A binder for this DsrE family protein faces a mixed chemical problem. The site combines helix, strand and loop, and its aliphatic and aromatic side chains lie among polar groups. Covering the greasy surface releases water, but any polar group buried along the way needs a new hydrogen-bond partner.

The target sequence is: MNTVILTARDPLRAGDGPHAGRAARDLAVEGHEVVLVLLEDAVVLARAGHRDAVVLEEALHAGVQVLAEEDALERRAVPRVGEGVKTTGMSEVVDLLFGWSARQAWL

The starting binder, a 117-residue nanobody, is: QVQLQESGGGLVQPGGSLRLSCAASGSISSLLYMGWYRQAPGKQRELVAAIFPEGITYYADSVKGRFTISRDNAKNTVYLQMNSLKPEDTAVYYCTARRQLSEGDYWGQGTQVTVSS

The predicted pose of the binder on its target:
């Protein structure tokens, strides 16, 4: 099943953890086609070189396509995303939501 | 589940303004987004604007700077403010919504917007 998981919140806030990244990984392990879209504050999860990279690396290894929205990256001064993460425009995100996905979840 | 009721369409001169409203009722606690499509005769339906969780908005290039989407959570209503209207904005405008984890969108019946001299 084609699934898009979207998140706009920094998963590293106290008590929250990287919930969306783990959910995406687990669905991909179960055999779903999964795209994880990072919006707003969540794009900091894509920054290369930190422990939050581990969650994304595990999702990528499980076959999750990870996208980070380019305007949010610019606004939050994230100059480089981790290996395997792609940047995307909001129009491409809309195409996923209305064309490709069968299910959507905001986490 | 979700019923969408549109209002605000009509006839307006070029350069004029209209405000479309879409009220949602029913099982609305899990709505993810609401938005507006339009379809002109002989054309494919196109997404005009959408409002997502966290206040994130999308606009088609053809309407950026002229249209504004907003949401009144107390009334569960989404608005499309359409300014500087052009004849090419003439279409039936459809409200749409999606719930968390649903496999499809809900649709209103459509409201006609006609921009003509």
């Amino acid at each position: 099943m084609n699934t898009v998981i979207l998140t706009a919140r920094d998963p590293l806030r106290a008590g929250d953890g990287p919930h969306a990244g783990r959910a995406a990984r687990d669905l991909a392990v179960e055999g779903h086609e999964v795209v994880l879209v990072l919006l707003e504050d969540a794009v900091v999860l894509a920054r290369a070189g930190h422990r939050d990279a581990v969650v994304l690396e595990e999702a990528l290894h499980a076959g999750v396509q990870v996208l980070a929205e380019e305007d949010a990256l610019e606004r939050r001064a994230v100059p480089r995303v981790g290996e395997g993460v792609k940047t995307t425009g909001m129009s491409e995100v809309v195409d996923l939501l209305f064309g490709w996905s069968a299910r959507q979840a905001w986490l | 589940q979700v019923q969408l009721q549109e209002s605000g369409g009509g006839l307006v001169q070029p350069g004029g303004s209209l405000r479309l409203s879409c009220a949602a009722s029913g099982s609305i606690s899990s709505l993810l987004y609401m938005g507006w499509y339009r379809q002109a005769p002989g054309k494919q339906r196109e997404l005009v604007a959408a409002i997502f969780p966290e206040g994130i908005t999308y606009y088609a290039d053809s309407v950026k700077g002229r249209f504004t989407i907003s949401r009144d959570n107390a009334k569960n209503t989404v608005y499309l403010q359409m300014n500087s209207l052009k004849p090419e904005d003439t279409a039936v405008y459809y409200c749409t919504a999606r719930r968390q984890l649903s496999e499809g969108d809900y649709w209103g019946q459509g409201t006609q917007v006609t921009v003509s001299s």

Residues are numbered sequentially along each chain, not by an antibody scheme. All structures and binding changes here are computed, not measured. Each trial makes substitutions in the parent, the best design so far, and is compared with it. Target residues are always called the target's; all others belong to the binder.

Trial 1. What do Gln100Asn and Leu101Ala do in CDR3?

Prediction: Binding is essentially unchanged, and the parent stays. Both shorter side chains lose contact with target Ala105, and position 101 loses its hydrogen bond to target Arg103. Hydrogen bonds to the backbone of target Trp106 and Gln104 survive, which may be why the trimming is tolerated.

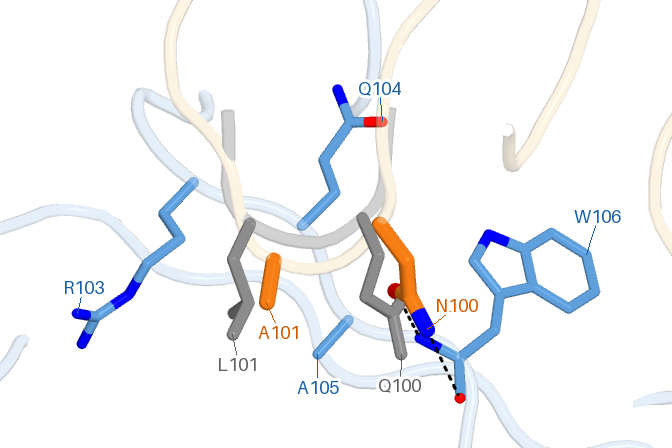
Leu101Ala and Gln100Asn are shown by target residues Arg103 to Trp106, with old side chains gray, new ones orange and the target blue. The close-ups each come from a single predicted structure, whose polar contacts are dashed; only those that persist from model to model count as bonds in the text.

Trial 2. How does the binder respond to Phe52Ile in CDR2 with Arg98Lys and Gln100Tyr in CDR3?

Prediction: It is predicted to bind much worse. In the parent, Phe52 lies against target Met90, Leu97 and Trp106, Arg98 meets target Gln104, and Gln100 hydrogen-bonds to the target's Trp106 backbone. The variant cannot be placed reliably, so the loss cannot be traced to particular contacts.

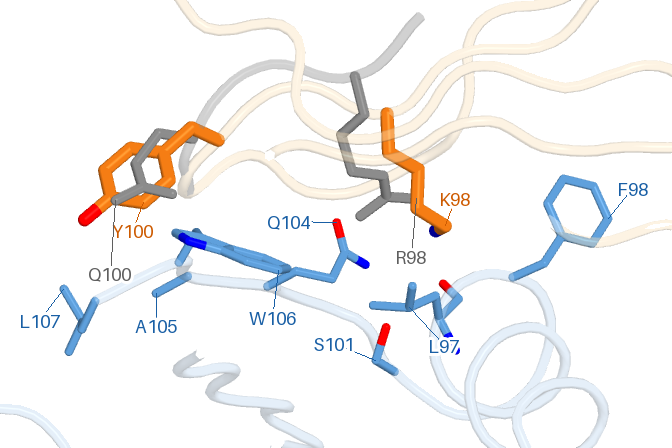
Arg98Lys and Gln100Tyr are shown near target Phe98, Gln104 and Trp106.

Trial 3. What follows from Ile28Thr and Leu31Ile in CDR1?

Prediction: Computed affinity holds about level, so the starting design remains the parent. Neither position touches the target consistently, before or after. Nearby Tyr33 gains contact with target Gln104, to no evident benefit.

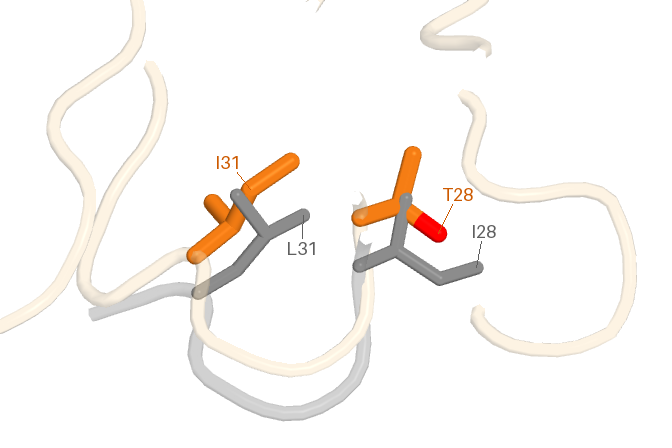
Ile28Thr and Leu31Ile are shown, with no target residue close enough to draw.

Trial 4. What happens with Tyr33Ile and Met34Val in CDR1 plus Phe52Leu in CDR2?

Prediction: Predicted affinity increases greatly, and this variant becomes the parent. Tyr33 touches target Phe98, whereas Ile33 nestles against both Leu97 and Phe98 of that helix. Val34 only grazes target Phe98. Leu52 keeps target Trp106 but gives up Met90 and Leu97.

Elsewhere, Ile56 reaches target Met90, Thr96 reaches target Phe98, and Arg98 hydrogen-bonds to the target's Ser101 backbone. Smaller aliphatic side chains may let the surfaces settle together, though the credit cannot be divided among the substitutions.

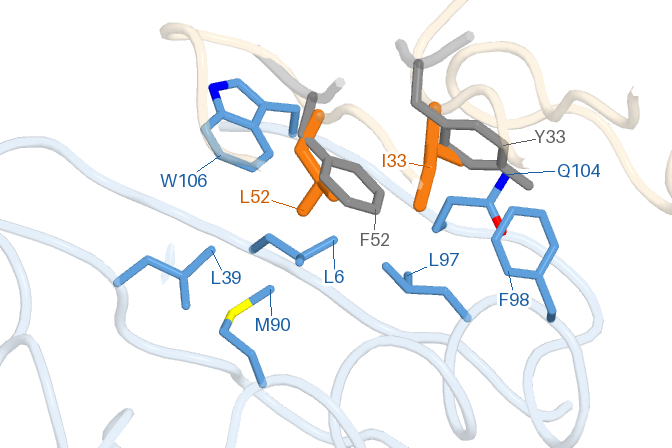
Phe52Leu and Tyr33Ile are shown with target Met90, Leu97, Phe98 and Trp106.

Trial 5. What is the effect of Leu52Val with Arg99Thr in CDR3?

Prediction: The pair is strongly disfavored by the calculation. Val52 still touches target Trp106, but Thr99 lacks the hydrogen bond that the Arg99 backbone makes to target Gln104. Arg98 also loses its bond to that glutamine, and Ile56 leaves target Met90. Both new residues branch next to the backbone, which may disturb the fit of their loops.

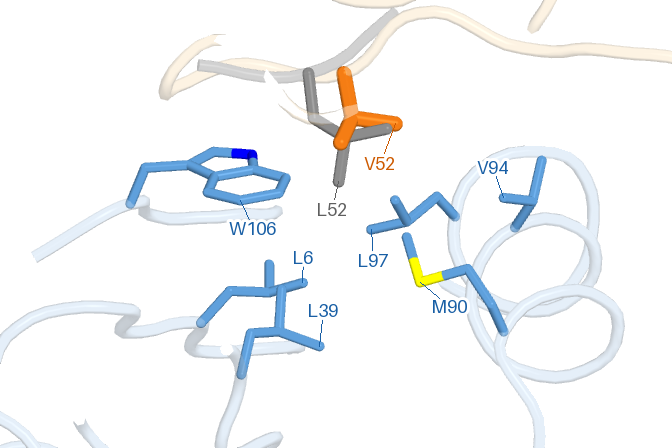
Leu52Val is shown among target Met90, Val94, Leu97 and Trp106.

Trial 6. How do Pro53Ala and Ile56Thr fare in CDR2?

Prediction: Predicted binding is much weaker. The Pro53 ring rests on target Trp106, which alanine only brushes. Ile56 spans target Leu39, Glu40, Met90 and Trp106; threonine keeps Met90 and hydrogen-bonds to Glu40 but loses the others. The new polar bond apparently fails to repay the lost nonpolar cover.

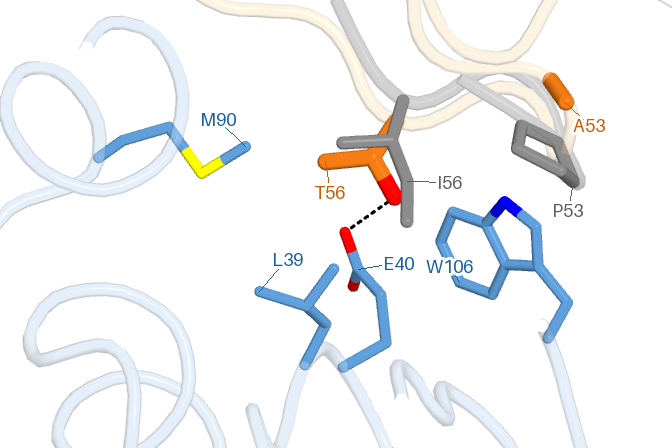
Ile56Thr and Pro53Ala are shown beside target Leu39, Glu40, Met90 and Trp106.

Trial 7. What comes of Arg98Pro and Leu101Tyr in CDR3?

Prediction: The variant is predicted to bind better and becomes the parent. Proline gives up arginine's hydrogen bonds to target Leu97, Ser101 and Gln104, and instead lies against target Leu97, Phe98 and Gln104. Tyr101 reaches target Met1 and Arg103, and its backbone pairs with target Ala102 in place of Gln104. Gln100 now hydrogen-bonds to target Gln104, and Glu54 to target Trp106. The loop seems to find another fit, for which either substitution could be responsible.

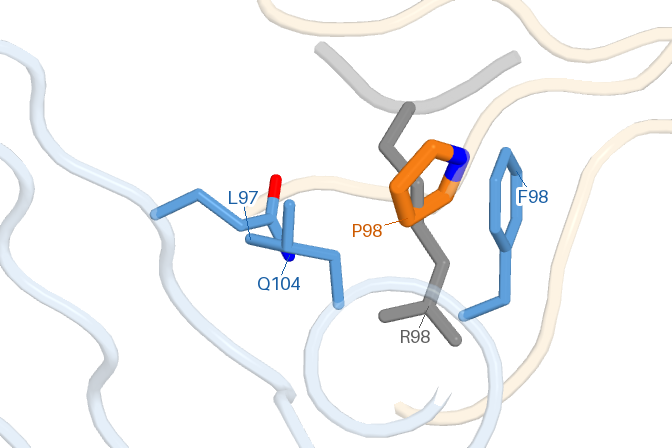
Arg98Pro is shown by target Leu97, Phe98 and Gln104, with the old binder laid onto the new pose.

Trial 8. What do Ala50Tyr and Pro53Phe do in CDR2?

Prediction: The change is computed to be highly unfavorable, and no trustworthy binding arrangement emerges. In the parent, Ala50 already touches target Val94 and Pro53 touches target Trp106. Aromatic rings may not fit where such compact residues make contact.

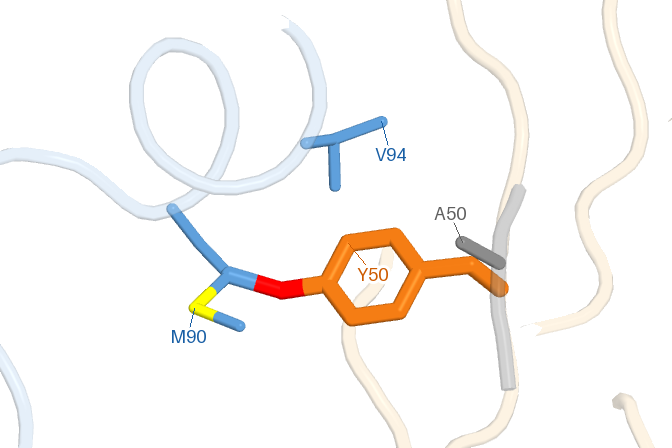
Ala50Tyr is shown next to target Met90 and Val94.

Trial 9. How does CDR3 respond to Thr96Glu, Pro98Phe and Arg99Leu?

Prediction: Predicted affinity decreases. Glu96 keeps threonine's contact with target Phe98, and the binder's new Phe98 touches the same residues as proline. Leu99 only skims target Gln104, without the backbone hydrogen bond, and Glu54 loses its bond to target Trp106. Placing a carboxylate against an aromatic ring may also be costly, but no single cause is isolated.

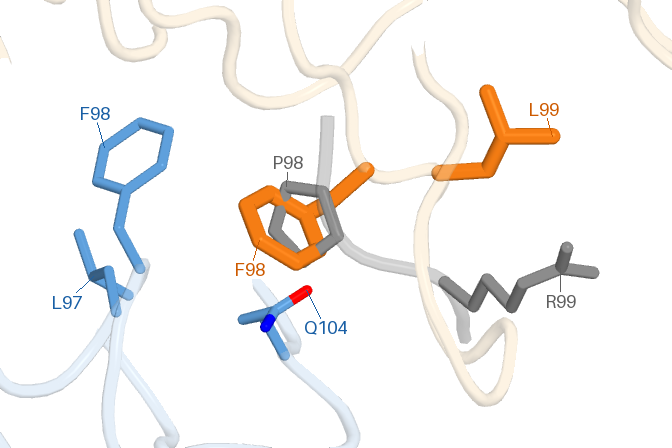
Pro98Phe and Arg99Leu are shown by target Leu97, Phe98 and Gln104, with the old binder laid onto the new pose.

Trial 10. What happens with Pro53Tyr and Arg99Ser?

Prediction: This variant is predicted to bind far worse. Tyr53 still meets target Trp106, and Ser99 keeps the backbone hydrogen bond to target Gln104, so these contacts do not explain the drop. The losses appear elsewhere: Leu32 leaves target Trp106, Gln100 no longer rests against target Gln104, and Tyr101 leaves target Arg103.

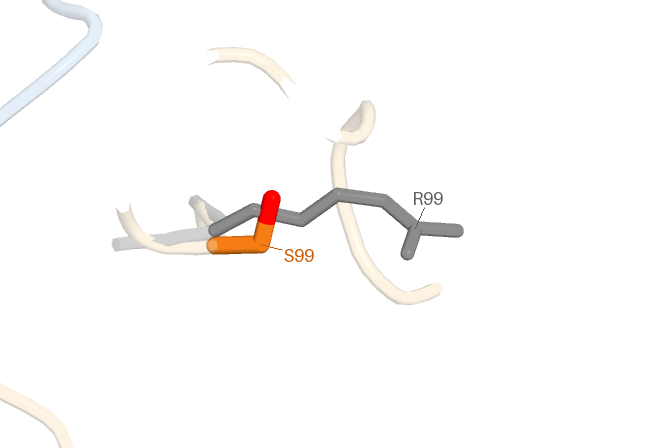
Arg99Ser is shown, with no target residue near enough to draw.

Trial 11. What is the effect of Leu52Phe with Arg99Asp?

Prediction: Computed affinity decreases sharply. Phe52 adds target Val94 and Leu97 to leucine's contacts with Met90 and Trp106, and Glu54 gains a salt bridge to target Arg9. However, Asp99 loses the backbone bond to target Gln104, and Leu32 comes away from target Gln104, Ala105 and Trp106. Gains around CDR2 may come at the expense of the hold on this strand.

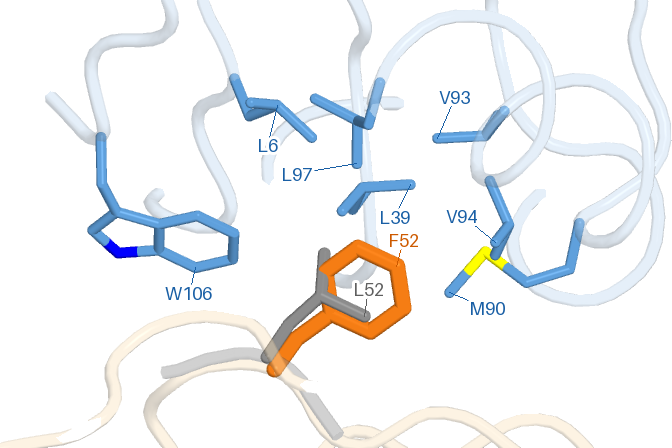
Leu52Phe is shown among target Met90, Val94, Leu97 and Trp106.

Trial 12. How do Leu32Asn and Ile33Tyr fare in CDR1?

Prediction: The calculation disfavors them. Leu32 covers target Leu6, Gln104, Ala105 and Trp106, while polar Asn32 makes no lasting contact. Tyr33 keeps target Leu97 but trades Val94 and Phe98 for Gln104 and Trp106. The ring seems a poor replacement for separate aliphatic contacts on strand and helix.

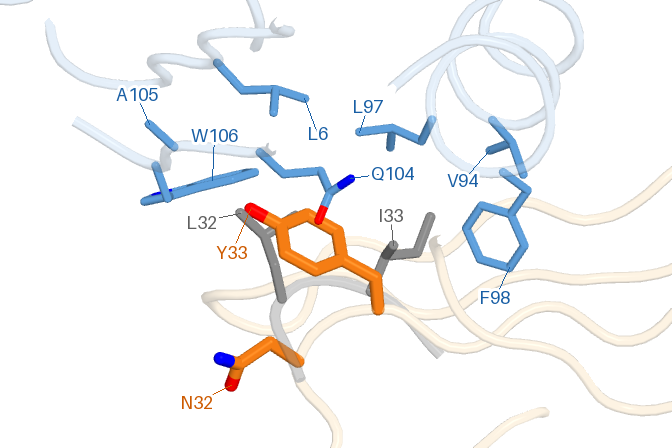
Ile33Tyr and Leu32Asn are shown with target Leu6, Val94, Phe98 and Trp106.

Trial 13. What follows from Leu32Gly with Asp105Thr in CDR3?

Prediction: Predicted binding is weaker. Glycine retains only a faint touch on target Trp106, and Glu54 and Ile56 lose that tryptophan too. Thr105 meets target Phe98 just as aspartate does. Together with the asparagine variant, this suggests that position 32 needs a hydrophobic side chain.

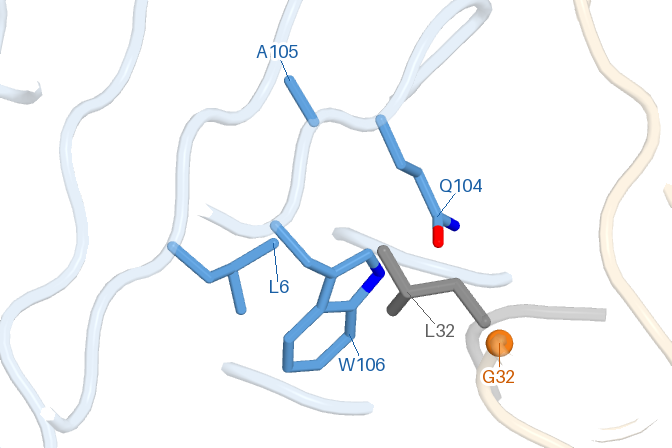
Leu32Gly is shown opposite target Leu6, Gln104, Ala105 and Trp106.

Trial 14. What do Tyr58Arg in CDR2 and Asp105Glu do?

Prediction: The pair is computed to be very unfavorable. Tyr58 lies across target Met90, Ser91 and Val94, but arginine keeps only Met90. Glu105 preserves the contact with target Phe98. The likelier cause is replacing a broad ring with a flexible, charged chain on a largely nonpolar helix face.

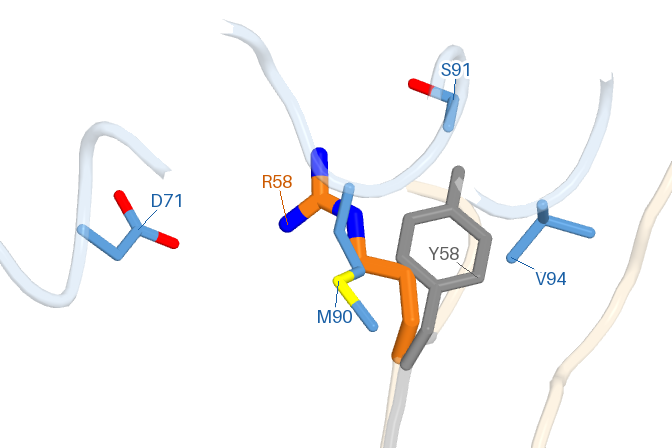
Tyr58Arg is shown near target Asp71, Met90, Ser91 and Val94.

Trial 15. What comes of Pro98Arg and Arg99Leu?

Prediction: Predicted affinity increases, and this variant becomes the parent. Arg98 again hydrogen-bonds to target Gln104 and to the backbone of target Leu97 and Ser101, while lying against target Phe98. Leu99 keeps the bond to target Gln104, which requires only its backbone. Gln100 exchanges its bonds to target Gln104 for one to the target's Trp106 backbone.

Arginine plausibly suits the carbonyls exposed at the end of the helix. Leu99 also appears in the disfavored trial 9, so its value may depend on its neighbors.

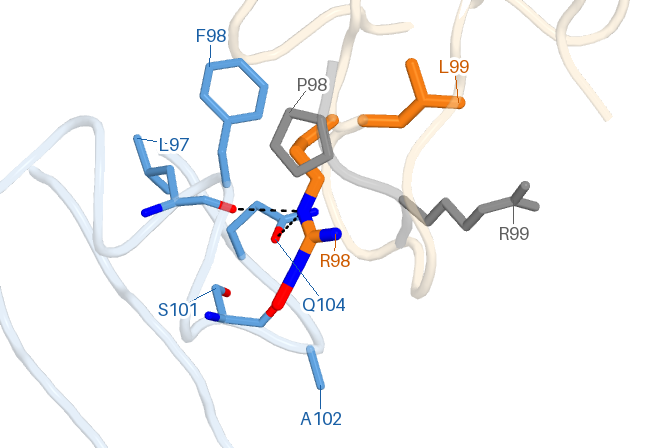
Pro98Arg and Arg99Leu are shown with target Leu97, Phe98, Ser101 and Gln104.

Trial 16. How does the binder respond to Ile33Gln, Leu52Phe and Pro53Ala?

Prediction: It is predicted to bind much worse. Gln33 hydrogen-bonds to target Gln104 and the target's Leu97 backbone but gives up Val94. Phe52 spreads beyond target Trp106 onto Met90, Val94, Leu97 and Phe98, while Ala53 stays on the tryptophan. Meanwhile Ala50 loses target Val94, and Arg98 loses target Phe98. As in trial 11, the larger ring touches more and may displace its neighbors.

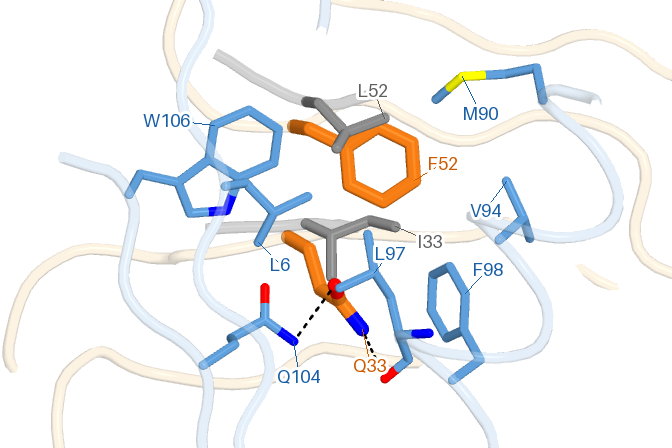
Leu52Phe and Ile33Gln are shown among target Val94, Leu97, Phe98, Gln104 and Trp106.

Trial 17. What happens with Ile56Phe and Thr96Phe?

Prediction: Computed binding is far weaker. Phe56 keeps target Leu39, Glu40 and Met90 but loses Trp106, and Phe96 meets target Phe98 as threonine does. Leu32 comes off target Gln104 and Ala105, and Ile33 off target Val94, suggesting that the added bulk shifts CDR1 out of place.

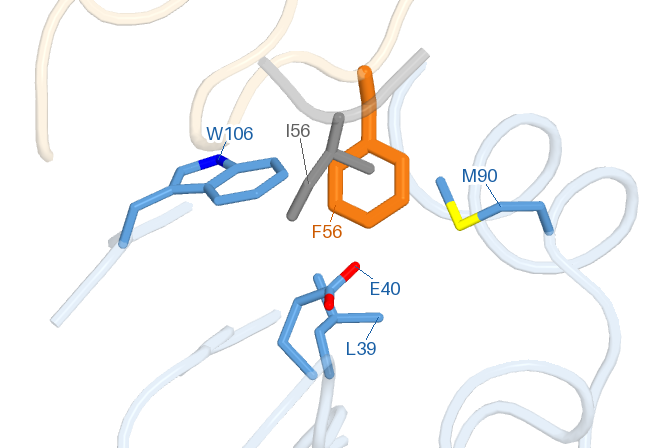
Ile56Phe is shown beside target Leu39, Glu40, Met90 and Trp106.

Trial 18. What is the effect of Leu99Phe, Gln100Trp and Glu103Val?

Prediction: The calculation strongly disfavors this set. Neither aromatic residue stays in contact with the target, so the hydrogen bonds from position 99 to target Gln104 and from position 100 to target Trp106 disappear. Val103 loses glutamate's contact with target Met1 and just brushes target Ala102. Leu32 also leaves the strand, so the disruption extends beyond CDR3.

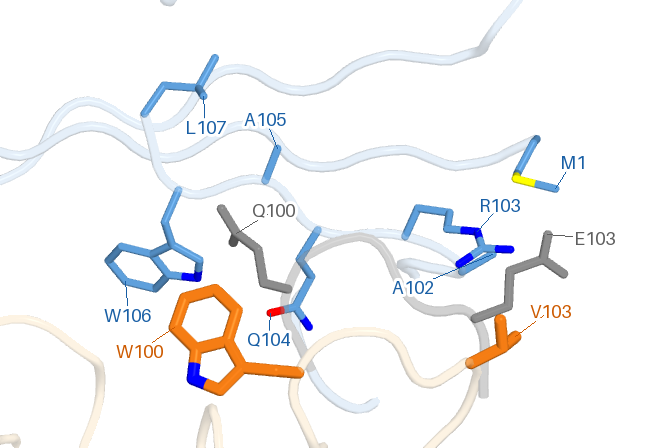
Gln100Trp and Glu103Val are shown with target Met1 and Ala102 to Leu107.

Trial 19. How do Ala50Leu and Leu99Tyr fare?

Prediction: Predicted affinity falls steeply. Leu50 touches target Phe98 instead of Val94, while Tyr99 preserves the backbone bond to target Gln104. Ile33 also loses target Val94, and Leu32 loses target Gln104 and Ala105. As with tyrosine in trial 8, a larger residue at position 50 may hold the helix away.

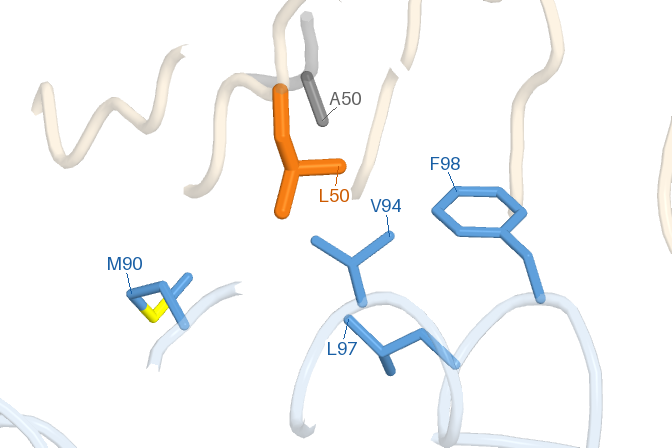
Ala50Leu is shown facing target Met90, Val94, Leu97 and Phe98.

The best design overall is the variant from trial 15, which has a confidently modelled interface and is predicted to bind far better than the start. It carries Tyr33Ile, Met34Val, Phe52Leu, Arg99Leu and Leu101Tyr, with position 98 back to arginine.

Its sequence is: QVQLQESGGGLVQPGGSLRLSCAASGSISSLLIVGWYRQAPGKQRELVAAILPEGITYYADSVKGRFTISRDNAKNTVYLQMNSLKPEDTAVYYCTARLQYSEGDYWGQGTQVTVSS

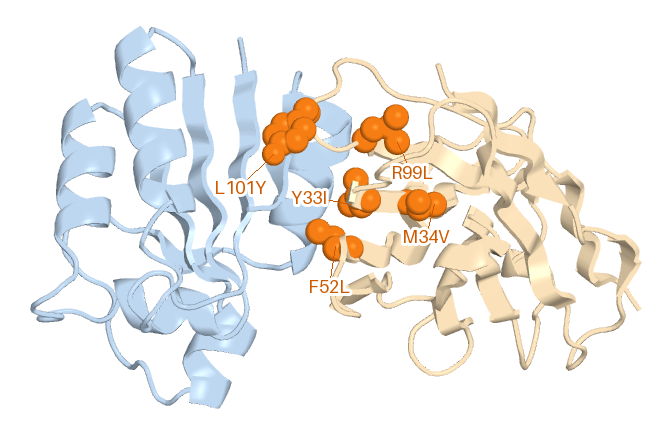
The whole final complex is shown with the target pale blue, the binder pale orange and side chains that differ from the start as orange spheres.

The predictions favor close-fitting, mostly nonpolar cover for this target's helix and its Trp106, although every trial combines substitutions and individual preferences remain inferences. On the helix, they favor aliphatic Ile33 against target Val94, Leu97 and Phe98, small Ala50 against target Val94, and aromatic Tyr58 across target Met90, Ser91 and Val94. Around target Trp106, they favor medium-sized hydrophobic residues: Leu32, Leu52, Pro53 and Ile56.

In CDR3, the calculations favor hydrogen bonding along the helix end and the following strand. Arg98 serves the target's Leu97 and Ser101 backbone, Gln100 serves its Trp106 backbone, and the main chain of Leu99, Tyr101 and Ser102 engages its Gln104.

The predictions argue against enlarging position 50, replacing Pro53, adding aromatic bulk at 52, 56 or 100, and putting polar residues in place of Leu32, Ile33, Ile56 or Tyr58. Extra contacts at one position are a poor guide when neighboring residues lose their hold on the helix or strand.